Researcher: The target is a 2Fe-2S ferredoxin-type domain-containing protein.

Target sequence: MTSIFCLRVTINFVERDGEVVSVKAKLGETLLDVAKDYDISLEGACEGTLACSTCHLILKPEIYETLPEPTDEELDMLDLAFGLSDTSRLGCQITITQEMDNMTVEVPKESYDVRQ

Starting binder: LKELIREMFLFADRILKSSEYYSLMKKARSIDDALDALKHTHKHIYKAYKNGRVSSRDLKRFIKMFIELRRQVREEERARQ

Backbone model:
Amino acid sequence: MTSIFCLRVTINFVERDGEVVSVKAKLGETLLDVAKDYDISLEGACEGTLACSTCHLILKPEIYETLPEPTDEELDMLDLAFGLSDTSRLGCQITITQEMDNMTVEVPKESYDVRQ
Amino acid sequence: LKELIREMFLFADRILKSSEYYSLMKKARSIDDALDALKHTHKHIYKAYKNGRVSSRDLKRFIKMFIELRRQVREEERARQ
């Protein structure tokens, strides 16, 4: 008998309003892919091409330190992101692994302010 | 390197119909100051894009120029080592 739900983990997104949305992510997807699949308010207009910084997510330090270092290209795009943190990454650059089960990621609260 | 920075600020002034971004370049005392000013400039370009005042093509062009600028900075740093 073969399980039909192997290779999935739970990801907890903290939305800008503070609501936590728990979703099931397939191993091998990116955090951006998962956010789009569950309609998380992550802009990601660049479709994972590193052409923009709007898929920016804030990670907990424990998880951030376990990830491969960002490429120079990712760091350049992060320089343009709004609301940067010491543990910021682009969601299109983070591939879901088993070790990420139950991890929490934060959607940055500062996006744009129409008043300036 | 310096020429690309100048081009970016002039481009920003053109697409935002302003004269204040080139003035920011003149106040920069280092490459880091210029990069900070360009990040500020990007924030305004992005807001203009969301409000329909700047095209996606112009936003992407500014971003590409910033990425190329960062690449040139890294190349100069490596050459000094």

All structures and outcomes here come from computation, not experiment.

Should I prioritize Y46I with F66I when choosing binders to make?

Modeller: No, predicted binding falls sharply. In the parent sequence, binder Y46 on helix 3 hydrogen-bonds to target E43 and touches T54 and Y112, while F66 on helix 4 rests against target D79 and L80. The variant has no reliable placement. Isoleucine may be too small to replace these rings, though either mutation could be responsible.

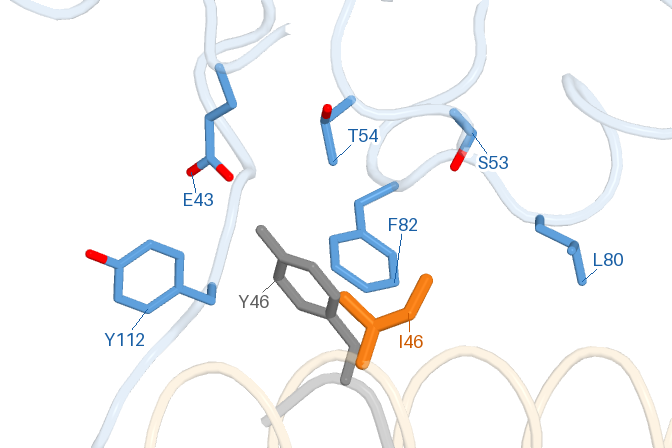
Y46I on the parent's pose, with the old side chain gray, the new orange, and target residues including E43, T54 and Y112 blue. The close-ups each come from a single predicted structure, whose polar contacts are dashed; only those that persist from model to model count as bonds in the text.

Researcher: How does I67E with R70K stack up against the parent sequence?

Modeller: Far behind it in the predictions, with no dependable pose. On helix 4, binder I67 lies against target D76 and M77, and R70 forms salt bridges with target D76 and D79. Lysine keeps the positive charge, so I suspect the glutamate, which brings a negative charge to an acidic helix.

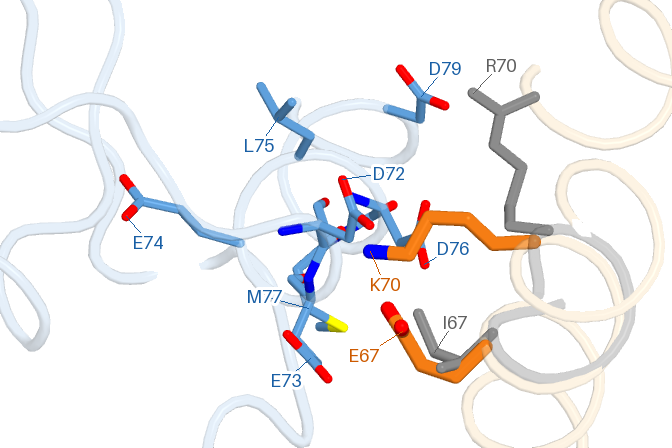
I67E and R70K on the parent's pose, near target D76, M77 and D79.

Researcher: Does K39H with R70N improve binding, or is it a liability?

Modeller: It's a large predicted liability. Binder K39 on helix 3 touches target D79, one of the aspartates that binder R70 pairs with. Two largely neutral replacements probably weaken the attraction to this patch, and no convincing complex emerges.

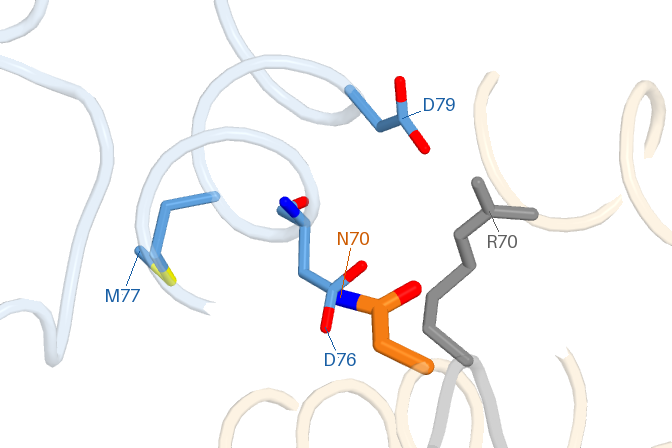
R70N on the parent's pose, beside target D76, M77 and D79.

Researcher: Does binding get worse or better with H44F and F66K?

Modeller: Much worse, the predictions say, and the placement is uncertain. Binder H44 on helix 3 has no consistent target contact, whereas F66 covers target L80. Losing that hydrophobic cover may outweigh any attraction between lysine and the nearby aspartates.

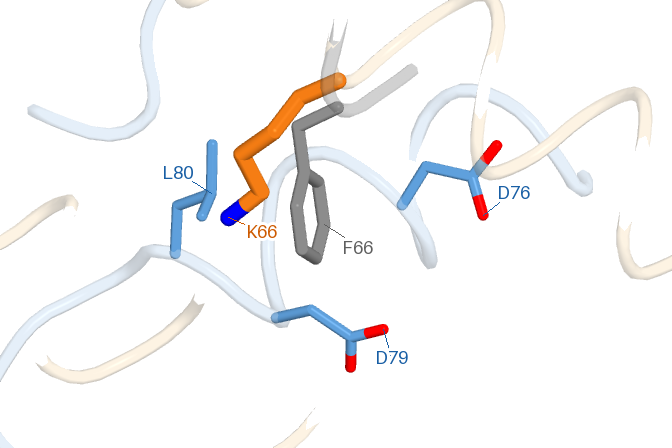
F66K on the parent's pose, beside target D76, D79 and L80.

Researcher: Claim: K39E with R70H is predicted to beat the parent sequence. Agree or disagree?

Modeller: Disagree; modelled binding is far worse, without a settled pose. Glutamate at binder position 39 could repel target D79, and histidine, short and mostly uncharged, is unlikely to sustain the arginine's salt bridges.

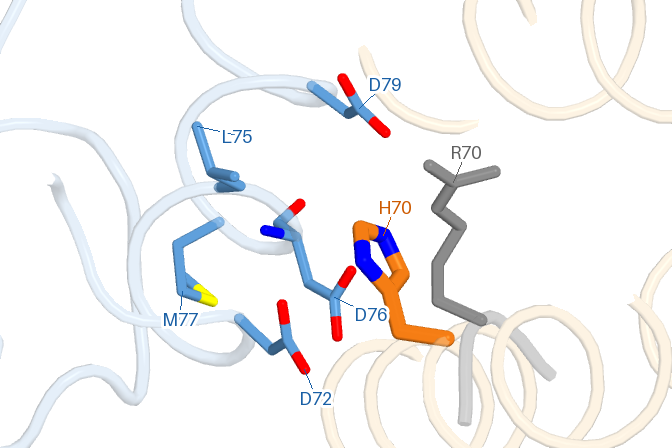
R70H on the parent's pose, near target D72, D76 and D79.

Researcher: Determine whether binding rises after H42A and Y46R.

Modeller: No, it is predicted to fall steeply. On helix 3, binder H42 sits against target L80 and F82, and Y46 against target T54 and Y112. Removing both rings plausibly costs too much packing, but the new pose is too uncertain to tell.

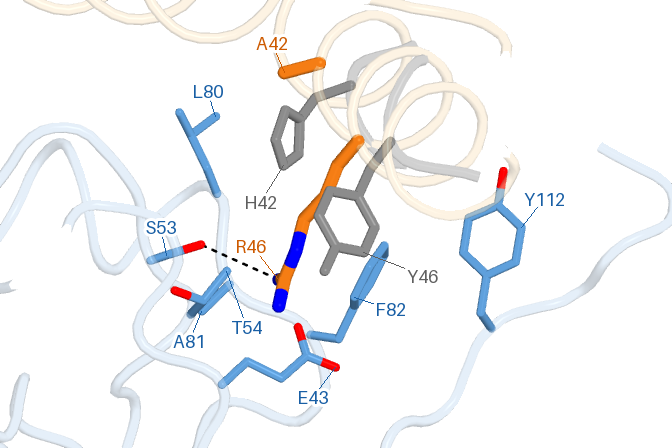
H42A and Y46R, with target E43, T54, L80, F82 and Y112.

Researcher: Should I prioritize the design with F66I and I67F?

Modeller: No, expected binding drops heavily, and no clear docking remains. The swap preserves composition, which suggests that position matters: a ring at binder 67, by target M77, may be no substitute for one at 66, over target L80.

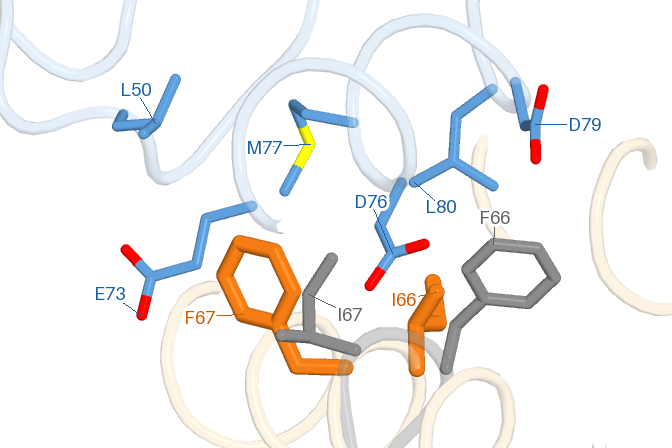
F66I and I67F, with target D76, M77, D79 and L80.

Researcher: How does I67L with R70K compare with the parent sequence?

Modeller: Ahead of it in predicted binding, so both mutations carry forward. Binder L67 still meets target D76 and M77, and K70 keeps both salt bridges. Binder K60 gains contact with target L50, while Y46 loses its hydrogen bond to target E43 and I63 leaves target C52. These contacts don't clearly explain the gain, but lysine's acceptability here points to glutamate as the problem in I67E with R70K.

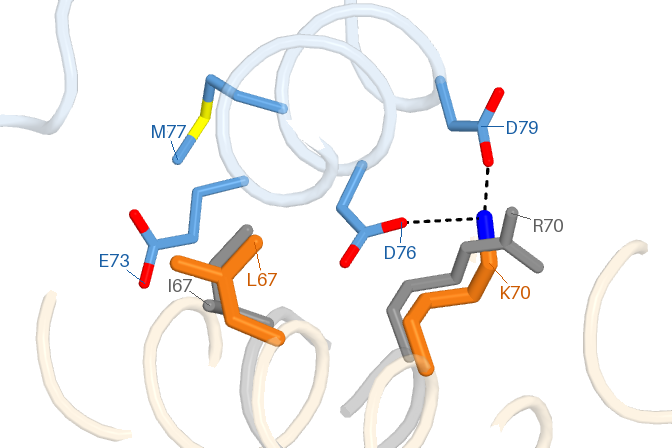
I67L and R70K, with target E73, D76, M77 and D79.

Researcher: Is K43L with R74H an improvement or a liability?

Modeller: A liability, as modelled. On helix 3, binder L43 touches target F82 and Y112, but the backbone hydrogen bond to Y112 goes. On helix 4, R74's salt bridges with target D72 and D76 give way to a histidine hydrogen bond to D76. The lost charge pairing seems the likelier cost.

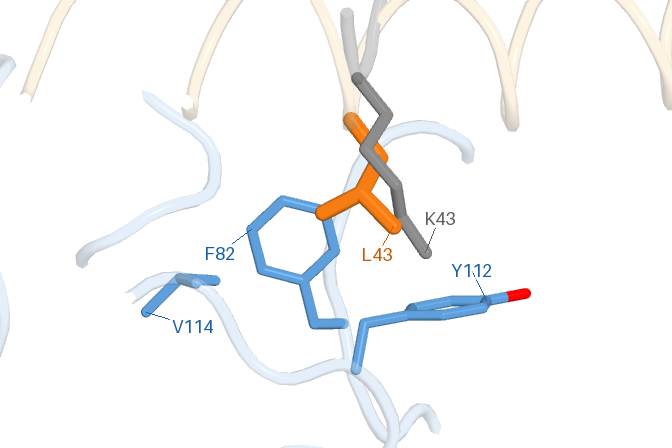
K43L, with target F82, Y112 and V114.

Researcher: Is binding worse or better with F66L and K70R?

Modeller: Far worse by prediction, with no trustworthy pose. Arginine at binder position 70 already pairs with target D76 and D79 in the starting design, so suspicion falls on F66L. Leucine is hydrophobic but lacks the broad ring that lies over target L80.

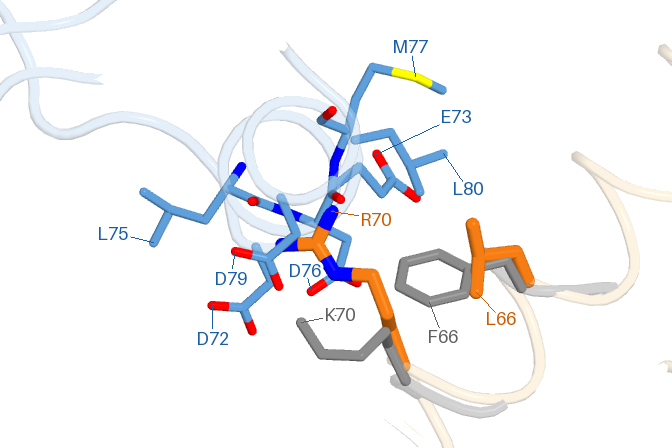
F66L and K70R on the parent's pose, near target D76, D79 and L80.

Researcher: Claim: I63G with F66W is predicted to beat the parent sequence. Agree or disagree?

Modeller: Agree, computed binding improves, and this becomes the parent sequence. Binder W66 stays against target L80 and hydrogen-bonds to the backbone of D76, which phenylalanine's ring cannot do. One turn away, G63 gives up isoleucine's packing against target M77 and L80, only grazing A51 and M77. Binder Y49 now reaches target A45, and K60 shifts from target L50 to C46 and A51. Glycine may make room for the larger ring, but neither mutation is tested alone.

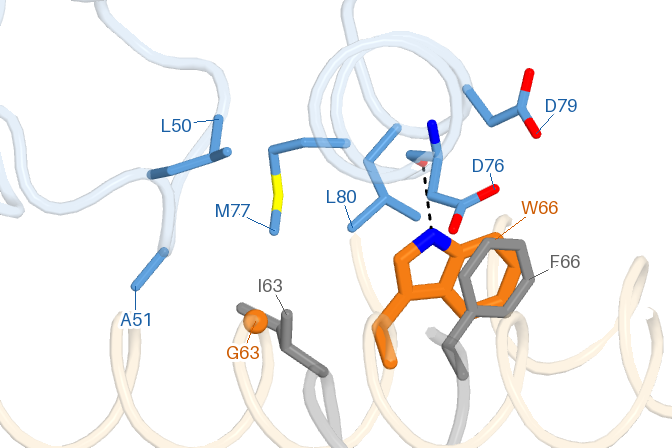
I63G and F66W, with target A51, D76, M77 and L80.

Researcher: Determine whether binding rises after K60I and G63S.

Modeller: No, predicted binding stays about flat, so neither is kept. On helix 4, binder I60 retains target C46 but loses A45 and A51. Binder S63 hydrogen-bonds to the backbone of target A51 and touches M77. The gains and losses may cancel.

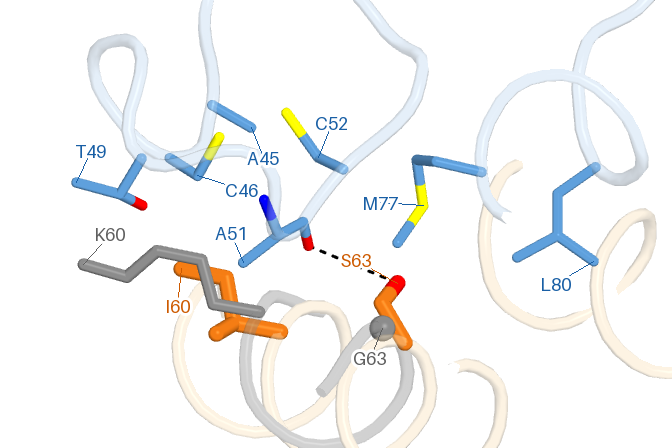
K60I and G63S, with target A45, C46, A51 and M77.

Researcher: Should I prioritize K43R with K47I?

Modeller: No particular reason; expected binding is essentially unchanged. On helix 3, binder K47 only brushes target D113 and Q116, whereas I47 settles against Y112 and V114. Binder R43 keeps target Y112 but loses F82, as does binder Y46 lose F82, perhaps offsetting the new hydrophobic contact.

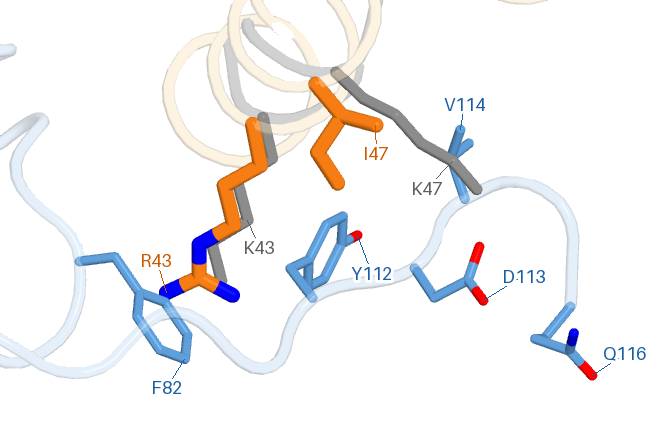
K43R and K47I, with target F82, Y112 and V114.

Researcher: How does G63W with R74K stack up against the parent sequence?

Modeller: Behind it, as computed. Binder W63 spreads across target A45, A51, C52, T54 and M77, but binder K60 and K64 lose contacts with that loop, possibly through crowding. Binder K74 pairs with target D76 alone, where arginine also reaches D72. Either change could outweigh the added packing.

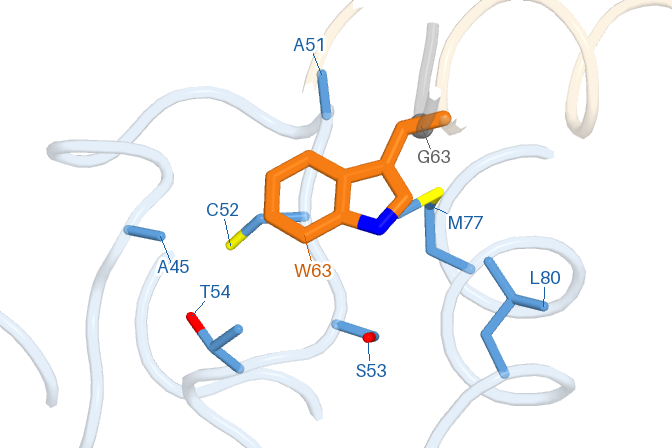
G63W, with target A45, A51, C52, T54 and M77.

Researcher: Does K47Q with R74Y improve binding, or is it a liability?

Modeller: It's a predicted liability. Binder Q47 gains contact with target V114, but Y74 finds no lasting partner in place of target D72 and D76. Binder K50 also loses its salt bridge with target E43. Weaker charge pairing is a plausible cause.

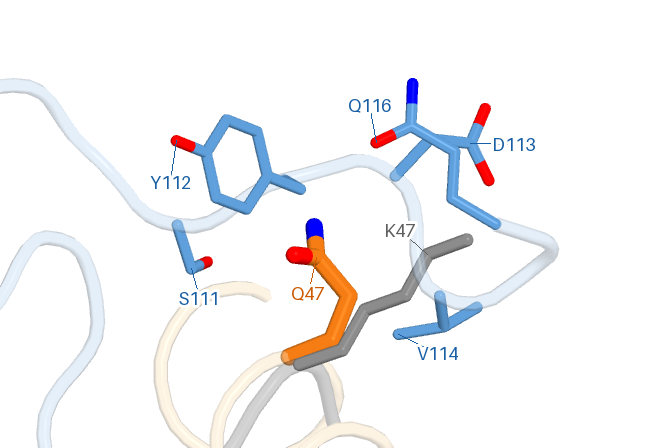
K47Q, with target D113, V114 and Q116.

Researcher: Does binding get worse or better with K39M and K43E?

Modeller: Most likely neither, going by the predictions. Binder M39 rests on target D79 and L80, which the lysine only skims. The glutamate at binder position 43 keeps target F82 and Y112 and adds a hydrogen bond to Y112. Neither positive charge appears essential in this parent sequence, which stays in place.

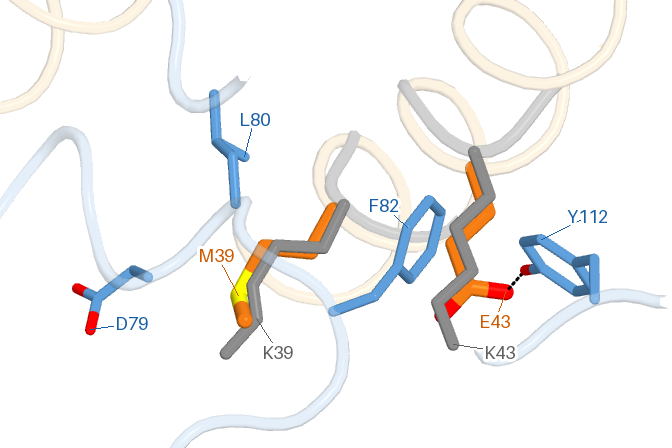
K39M and K43E, with target D79, L80, F82 and Y112.

Researcher: Claim: K43I with K60I is predicted to beat the parent sequence. Agree or disagree?

Modeller: Disagree; modelled binding is about equal. Binder I43 holds target F82 but loses Y112, and I60 holds target C46 and A51 but loses A45. Those lost contacts seem to matter little.

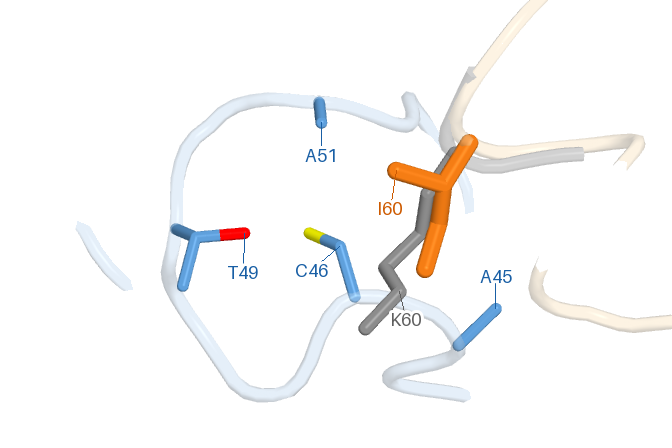
K60I, with target A45, C46 and A51.

Researcher: Determine whether binding rises after K60T and K70R.

Modeller: Yes, it is predicted to rise, and both are kept. Binder T60 retains only target C46, while R70 makes the same salt bridges as lysine. Binder S56 gains target A45 and K39 regains target D79, though L67 leaves target D76. A shorter threonine might let the loop approach, or arginine might pair better with the aspartates; the two effects aren't separated.

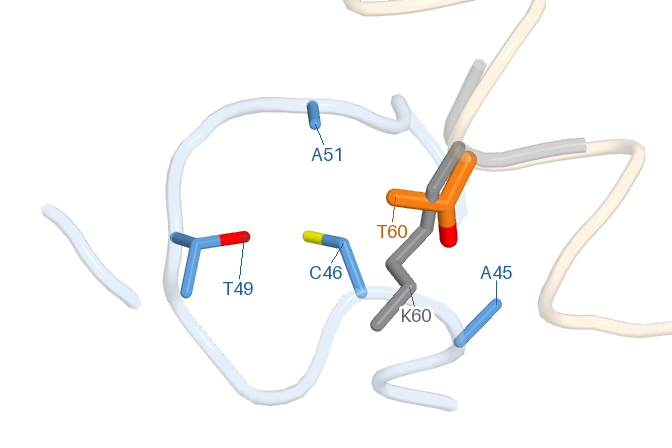
K60T, with target A45, C46, T49 and A51.

Researcher: Which design is best overall?

Modeller: The one carrying K60T, I63G, F66W and I67L, with R70 restored. It is predicted to bind far better than the start, with a confidently modelled interface.

Final binder: LKELIREMFLFADRILKSSEYYSLMKKARSIDDALDALKHTHKHIYKAYKNGRVSSRDLTRFGKMWLELRRQVREEERARQ

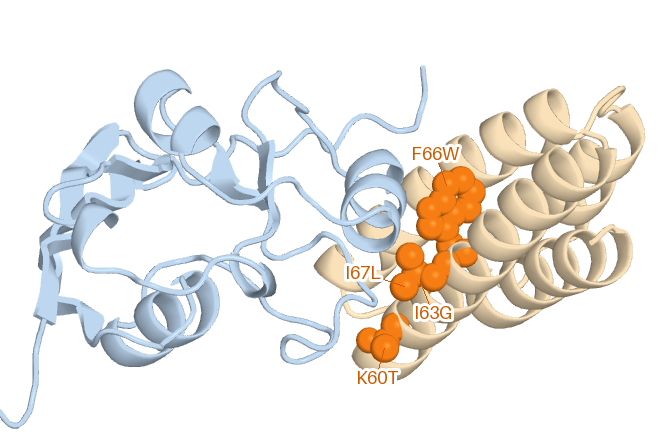
The whole final complex, with the target pale blue, the binder pale orange, and side chains that differ from the start as orange spheres.

Researcher: What does this target want from a binder?

Modeller: The predictions favor positive charge facing its acidic helix: arginine or lysine at binder position 70 for target D76 and D79, and arginine at 74 for target D72 and D76. They favor an aromatic ring at binder 66 over target L80, best as tryptophan with a small residue at 63, and leucine at 67 against target M77. The best design also keeps binder H42 against target L80, Y46 against target T54 and F82, and K50 paired with target E43 and E110. Binder positions 39, 43, 47 and 60 look more tolerant.

Because the mutations come in pairs, each preference is an inference. With that caution, the predictions argue against a nonaromatic residue at 66, an acid at 67, a neutral residue at 70, replacing R74, or removing the rings at 42 and 46.